# Design review: a minibinder against ribonuclease H

The target was ribonuclease H from Campylobacterota, possibly a single domain of the protein.

Target sequence: MKNLTIYCDGACSGNPGRAGSGLALFYDEAKEPILIYGKYLESGTNNIAELNALLRALQIAYKNLDEYQNITIKTDSKYSLDSITKWAYNWERNGWKKKGGEIKNLELIKKSFNLYRHLKDRVSIEYVKGHAGVDGNELADEMARFAIRDRVVGWSRYNN

Starting binder sequence: SRWERVRDEITRVLAAGTSTKAEYRGYKELAEAVVAEILAEFSADRQMSPRTQKVYADLSSAVVILIILIEQ

Computed backbone of the complex, before any changes:
Amino acid sequence: MKNLTIYCDGACSGNPGRAGSGLALFYDEAKEPILIYGKYLESGTNNIAELNALLRALQIAYKNLDEYQNITIKTDSKYSLDSITKWAYNWERNGWKKKGGEIKNLELIKKSFNLYRHLKDRVSIEYVKGHAGVDGNELADEMARFAIRDRVVGWSRYNN
Amino acid sequence: SRWERVRDEITRVLAAGTSTKAEYRGYKELAEAVVAEILAEFSADRQMSPRTQKVYADLSSAVVILIILIEQ
Repeated sequence: MKNLTIYCDGACSGNPGRAGSGLALFYDEAKEPILIYGKYLESGTNNIAELNALLRALQIAYKNLDEYQNITIKTDSKYSLDSITKWAYNWERNGWKKKGGEIKNLELIKKSFNLYRHLKDRVSIEYVKGHAGVDGNELADEMARFAIRDRVVGWSRYNN
Repeated sequence: SRWERVRDEITRVLAAGTSTKAEYRGYKELAEAVVAEILAEFSADRQMSPRTQKVYADLSSAVVILIILIEQ
């Protein structure tokens, strides 16, 4: 039985501001995590960066379903977690509309929710407290900040 | 219904896993078209039935999976 744990995090300098996303992948058999970063935006938000990171985590989880029996995604964004695992169900039932306003970040939420719903019997998404010494979350945060520093638009593997 | 038949066909194609990228693009366009048709039938005053919501959900998920398959 193989496990894969994926930490994902977003960062933004200002709101709006330069944004980037990062992930740390912990494969059971690997000595070191795989670090991924990218999705730089010149003018984004923290919530957009968090959603970009979570969507990438879901995509990676999908590609690993055959080999890994237990896949867990960890995020410190309650906004991303609640949007995808709680609120999106009602928003979909109501035709992706809410009274008196628009759902912010709707395109990213739709994509993430549709993939999550397909995966939810195999993949769990769990909250982790940010900036609390959780090594995987801190690595994902560092990768998000490096995506901003280096202005990495595409998803890239970080090598020391 | 036609919506359900399209959903069933795309589900079968994804389960088989043997299509080319060009075929996956065609299925993605078909799924997107049916998703748009379903949304057009519902107004601010009318929610999807559970049966319709399931077809919509299955096709919406298929679109994101087809994107993954096209891009890899």

All structures were computed, and every effect on binding was judged from those models rather than measured.

## 1. A to L at position 62

Binder A62, in helix 3, had no steady contact with the target. Predicted binding for this variant seemed weaker than for the starting design, which remained the parent sequence. The variant could not be placed reliably on the target, so contacts did not explain the loss.

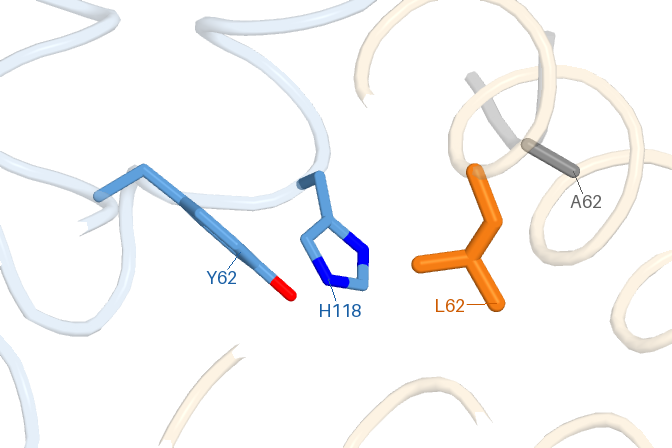
A to L at position 62 near target Y62 and H118, with the old side chain gray, the new one orange and target residues blue. Only one of the repeated predictions is pictured each time, with dashes for its possible hydrogen bonds; the text counts only contacts that most of the models share.

## 2. Y to K at position 56 and S to N at position 61

In helix 3, binder Y56 lay against target E92 and W96 and hydrogen-bonded to the latter, while binder S61 hydrogen-bonded to the backbone of target N114. The predicted effect on binding was unfavorable, and the pair was dropped. No dependable binding arrangement emerged, and either replacement could have been responsible.

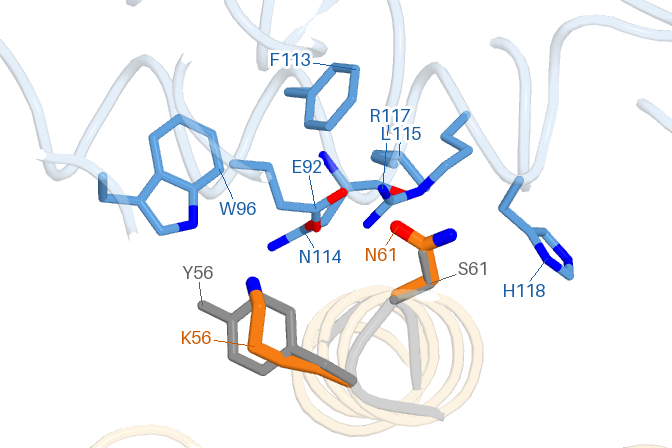
Y to K at position 56 and S to N at position 61, overlaid on the parent's pose near target E92, W96 and N114.

## 3. Y to R at position 56

This variant changed only binder Y56, the ring beside target E92 and W96. The replacement appeared detrimental to modelled binding and was not kept. Its placement was uncertain. Arginine could in principle pair with target E92, but a flexible, charged chain was probably a poor substitute for the ring.

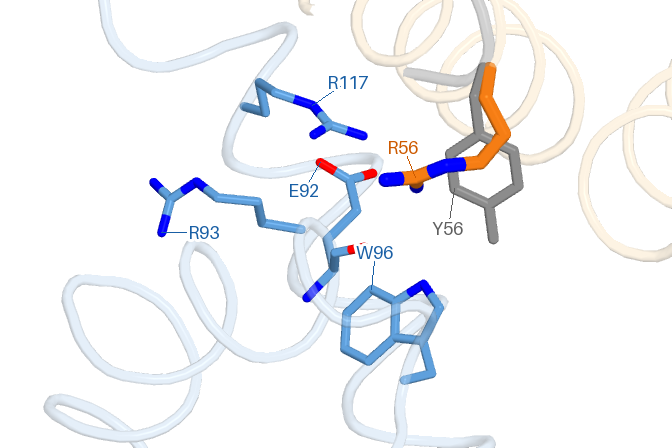
Y to R at position 56, overlaid on the parent's pose near target E92, R93 and W96.

## 4. D to V at position 45

Binder D45 sat in a loop without a consistent target partner. The replacement was predicted to be strongly affinity-enhancing, and the variant became the parent sequence.

V45 nestled against target E92 and R93, and binder V45 and R46 both formed backbone-to-backbone hydrogen bonds with R93. Binder A44 also met target N94. In exchange, binder Q47 lost its hydrogen bond to target N94, and binder Q53 let go of target E92 and R93. Removing a carboxylate may have eased repulsion from E92, letting the loop settle with valine against the nonpolar stems of the two target side chains.

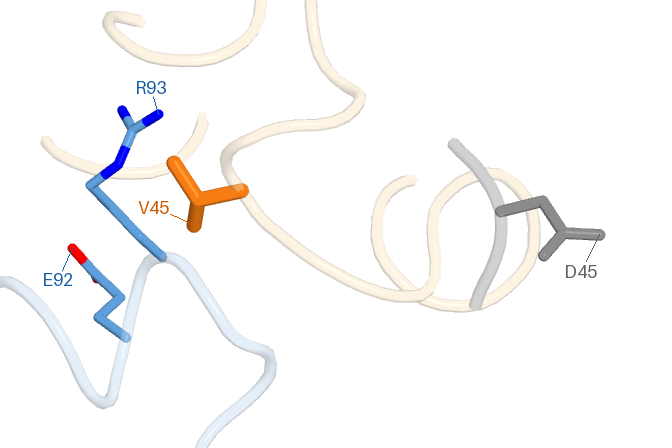
D to V at position 45 beside target E92 and R93, with the earlier binder overlaid on the variant's pose.

## 5. Y to N at position 56

In the new parent sequence, binder Y56 rested against target E92. With asparagine, the binder was expected to bind far less avidly, so tyrosine stayed. The model gave no trustworthy complex. Lysine, arginine and asparagine had now all appeared in poorer variants, suggesting that this site favored a broad aromatic surface.

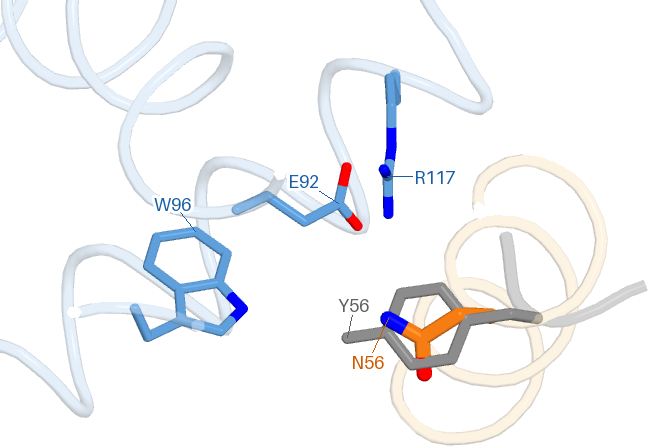
Y to N at position 56, with target E92, W96 and R117.

## 6. R to N at position 46

Binder R46, in the loop, hydrogen-bonded to target N94 and the backbone of target R93. The variant's modelled grip was about as tight as before, and the parent sequence stood. N46 preserved those bonds and added packing against R93, implying that the loop did not depend on arginine's charge or length.

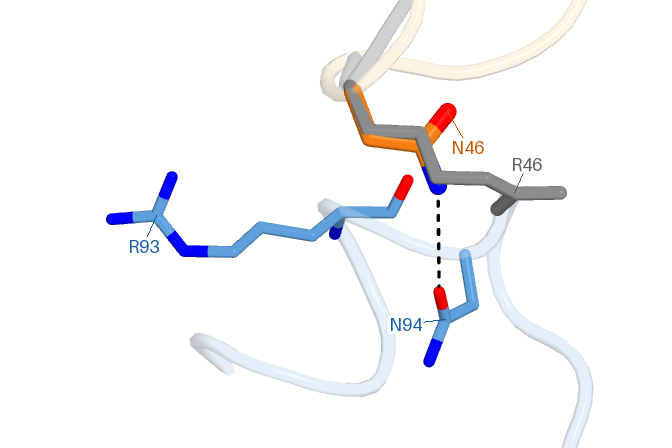
R to N at position 46, with target R93 and N94.

## 7. I to E at position 67

Binder I67, in helix 3, only grazed target K111. Predicted binding strength was higher than for the parent sequence, and the replacement was carried forward. E67 formed a salt bridge with K111. The gain probably came from exchanging an underused hydrophobic side chain for one that complemented the lysine's charge.

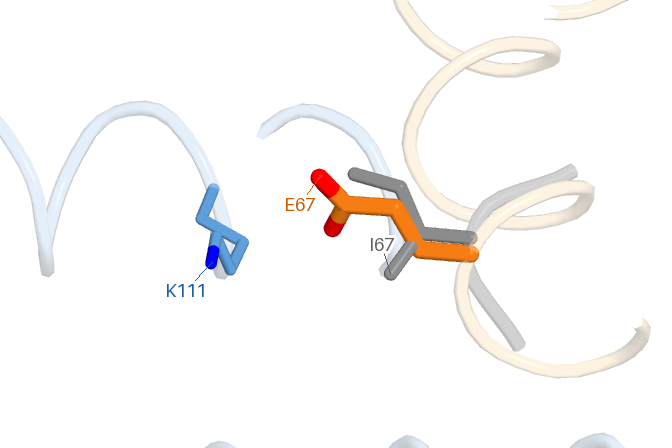
I to E at position 67, with target K111.

## 8. I to F at position 65 and L to Y at position 69

In helix 3, binder I65 fitted against target Y62 and H118, while binder L69 just brushed Y62. The computed verdict on binding was strongly unfavorable, and neither replacement was retained. No reliable pose was found. Two larger rings may have crowded target Y62, although their effects could not be separated.

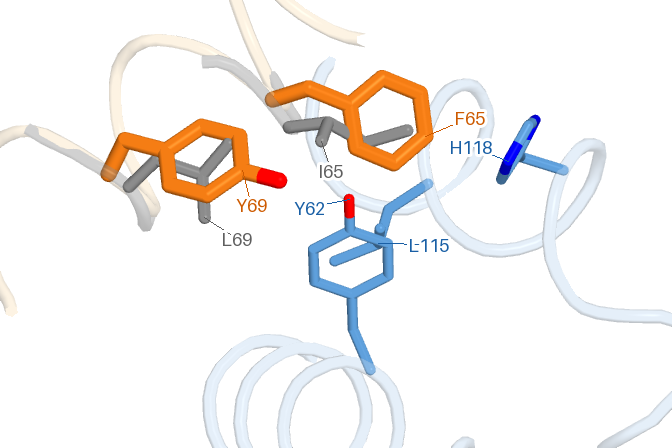
I to F at position 65 and L to Y at position 69, with target Y62, L115 and H118.

## 9. V to F at position 64

Binder V64, in helix 3, contacted target K111 and L115. Phenylalanine appeared highly detrimental to predicted binding, so valine stayed. F64 reached target K111, N114 and L115, and binder A57 picked up target R117, so lost contacts did not explain the result. The ring may have been too bulky for the helices to sit comfortably together.

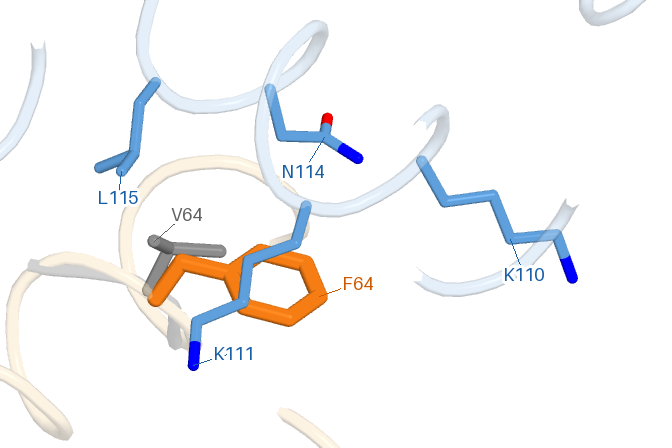
V to F at position 64, with target K111, N114 and L115.

## 10. R to D at position 46 and V to A at position 64

Binder R46 shared a backbone hydrogen bond with target R93, and binder V64 lay against target K111 and L115. The pair was predicted to be sharply affinity-reducing and was set aside.

D46 lost that bond and scarcely reached R93, while A64 touched target N114 and L115 but no longer K111. An acidic residue may have unsettled the loop, or alanine may have underfilled its site, or both.

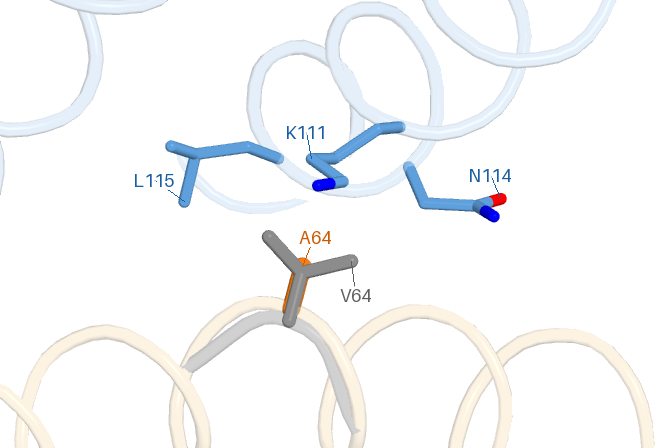
V to A at position 64, with target K111, N114 and L115.

## 11. S to E at position 60 and I to V at position 68

In helix 3, binder S60 made glancing contact with target N114 and R117, while binder I68 sat among target Q59, Y62, K63 and L115. With both replacements, the binder was expected to bind much less avidly, and the parent sequence was kept. The complex could not be modelled with confidence. Glutamate might have crowded the interface and valine might have filled less of it, but neither was tested alone.

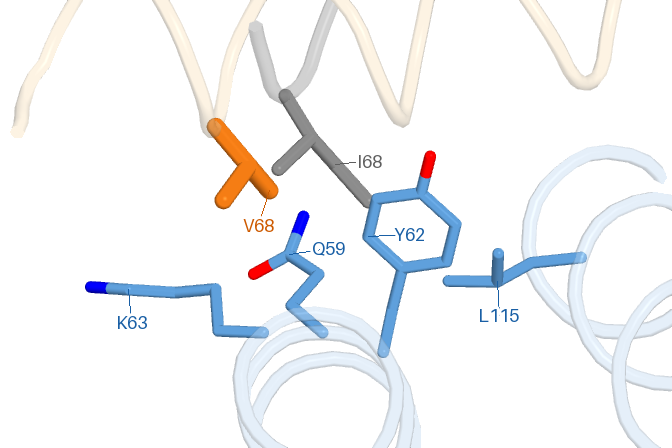
I to V at position 68, with target Q59, Y62, K63 and L115.

## 12. L to V at position 14 and R to N at position 46

Binder L14, in helix 1, had no persistent target contact, and binder R46 was bonded backbone to backbone with target R93. The predicted grip was essentially unchanged, and the pair was not adopted. V14 skimmed target Y62, while N46 kept the backbone bond and leaned on R93. Asparagine again seemed able to support the loop's shape.

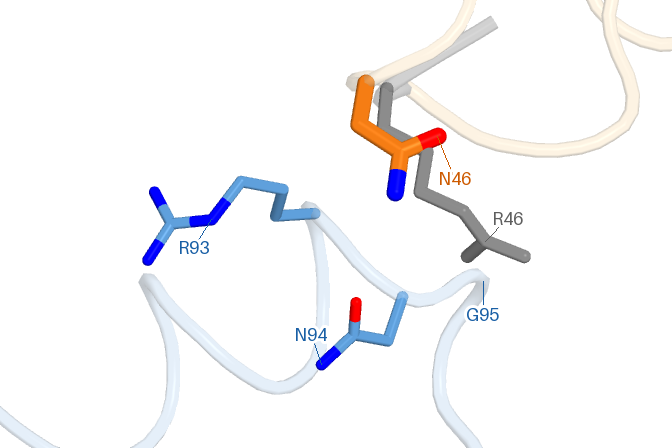
R to N at position 46, with target R93, N94 and G95.

## 13. G to K at position 17 and I to L at position 68

Binder G17, in a loop, had no regular target partner, whereas binder I68 touched target Q59, Y62, K63 and L115. Computed binding strength was higher than for the parent sequence, and both replacements were carried forward.

K17 formed a salt bridge with target D66. L68 retained Q59, Y62 and K63, although neither it nor binder V64 still packed against target L115. The new charge pair was a plausible contributor, but no variant isolated either replacement.

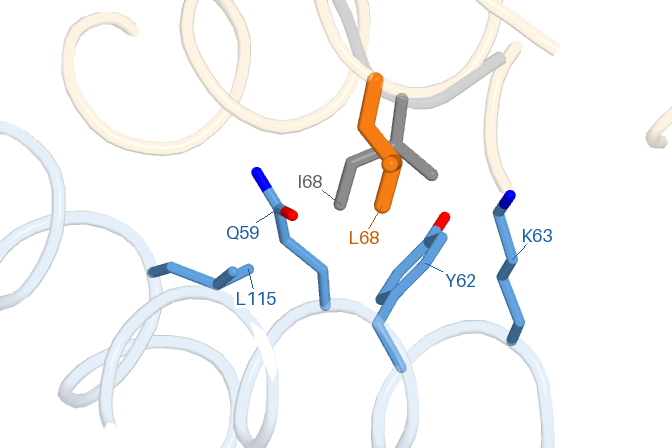
I to L at position 68, with target Q59, Y62, K63 and L115.

## 14. A to Y at position 62

Binder A62 still lacked a steady target contact. Tyrosine appeared inconsequential for predicted binding, and alanine stayed. The ring only grazed target H118. Binder A44 lost contact with target N94, and binder V45 lost its backbone bond to target R93, without evident net cost. Size alone therefore seemed unlikely to explain the earlier leucine result, though the parent sequence had since changed.

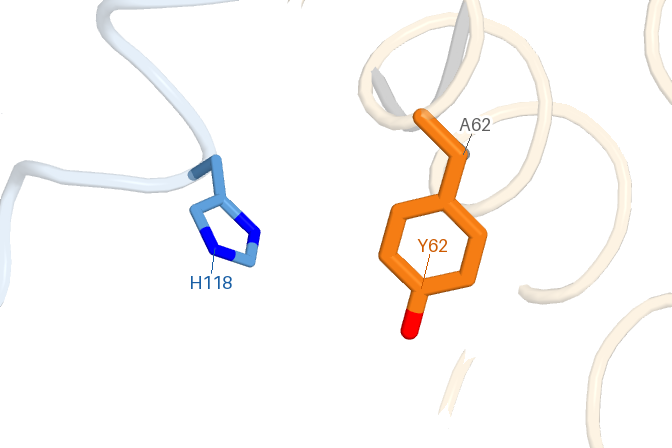
A to Y at position 62, with target H118.

## 15. A to S at position 44

Binder A44, in the loop, rested on target N94. The replacement was predicted to be affinity-neutral and was not kept. S44 lightly touched target R93 and G95, binder V45 lost its backbone bond, and binder R46 approached the like-charged target R93. This edge of the interface apparently tolerated small rearrangements.

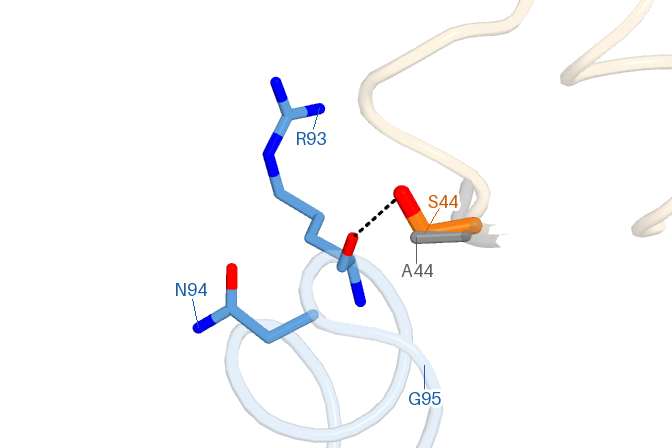
A to S at position 44, with target R93, N94 and G95.

## 16. R to S at position 46 and L to V at position 68

Binder R46 hydrogen-bonded to target N94 and the R93 backbone, and binder L68 lay against target Q59, Y62 and K63. The variant's modelled grip was looser than before, leaving the parent sequence in place.

S46 kept the backbone bond and packed against R93, but lost the bond to N94. V68 kept leucine's partners, binder V64 regained target L115, and binder V45 lost its backbone bond. Weaker loop bonding or shallower packing by V68 could each have contributed.

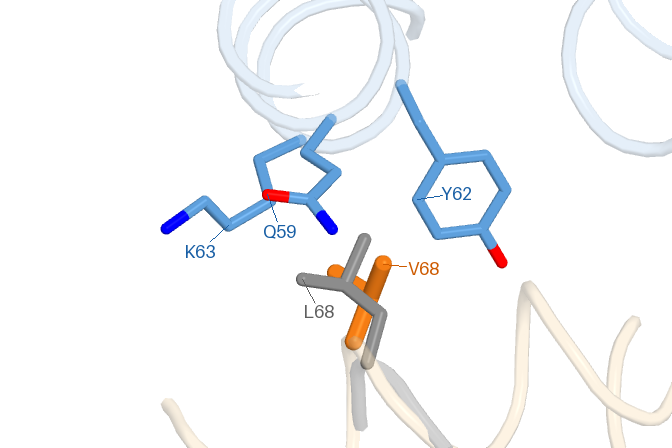
L to V at position 68, with target Q59, Y62 and K63.

## The resulting design and what the target favored

Variant 13 was the best overall, with a confidently modelled interface and far better predicted binding than the start. It carried G to K at position 17, D to V at position 45, I to E at position 67 and I to L at position 68.

Final binder sequence: SRWERVRDEITRVLAAKTSTKAEYRGYKELAEAVVAEILAEFSAVRQMSPRTQKVYADLSSAVVILELLIEQ

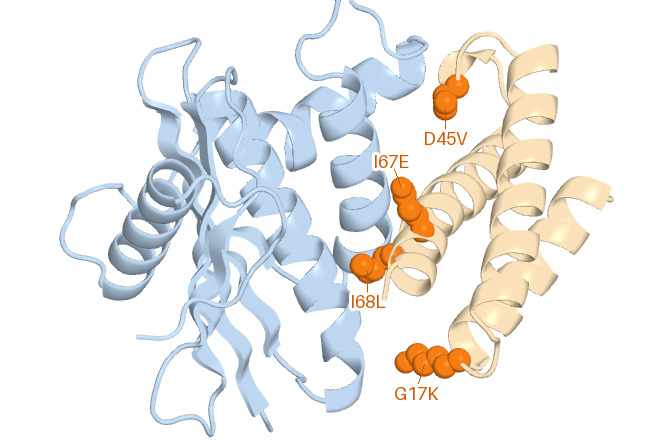
The whole final complex, with the target pale blue, the binder pale orange and side chains that differ from the start as orange spheres.

The predictions favored a binder whose helix 3 presented tyrosine at 56 to target E92 and medium-sized aliphatic side chains farther along: V64 against target K111, I65 against target Y62 and H118, and leucine or isoleucine at 68 against target Q59, Y62 and K63. Between them, the small binder residues A57 and S61 met target R117 and the N114 backbone, though neither was varied alone.

In the loop, the models favored valine over aspartate at 45, and arginine or asparagine at 46 with a backbone bond to target R93. They also favored complementary charges, with binder E67 facing target K111 and, less certainly, binder K17 facing target D66.

The predictions argued against giving up the ring at 56, or placing phenylalanine at 64 or leucine at 62. Aspartate or serine at 46, glutamate at 60, asparagine at 61, alanine at 64, rings at 65 and 69, and valine at 68 also warranted caution, although each was seen only in paired replacements.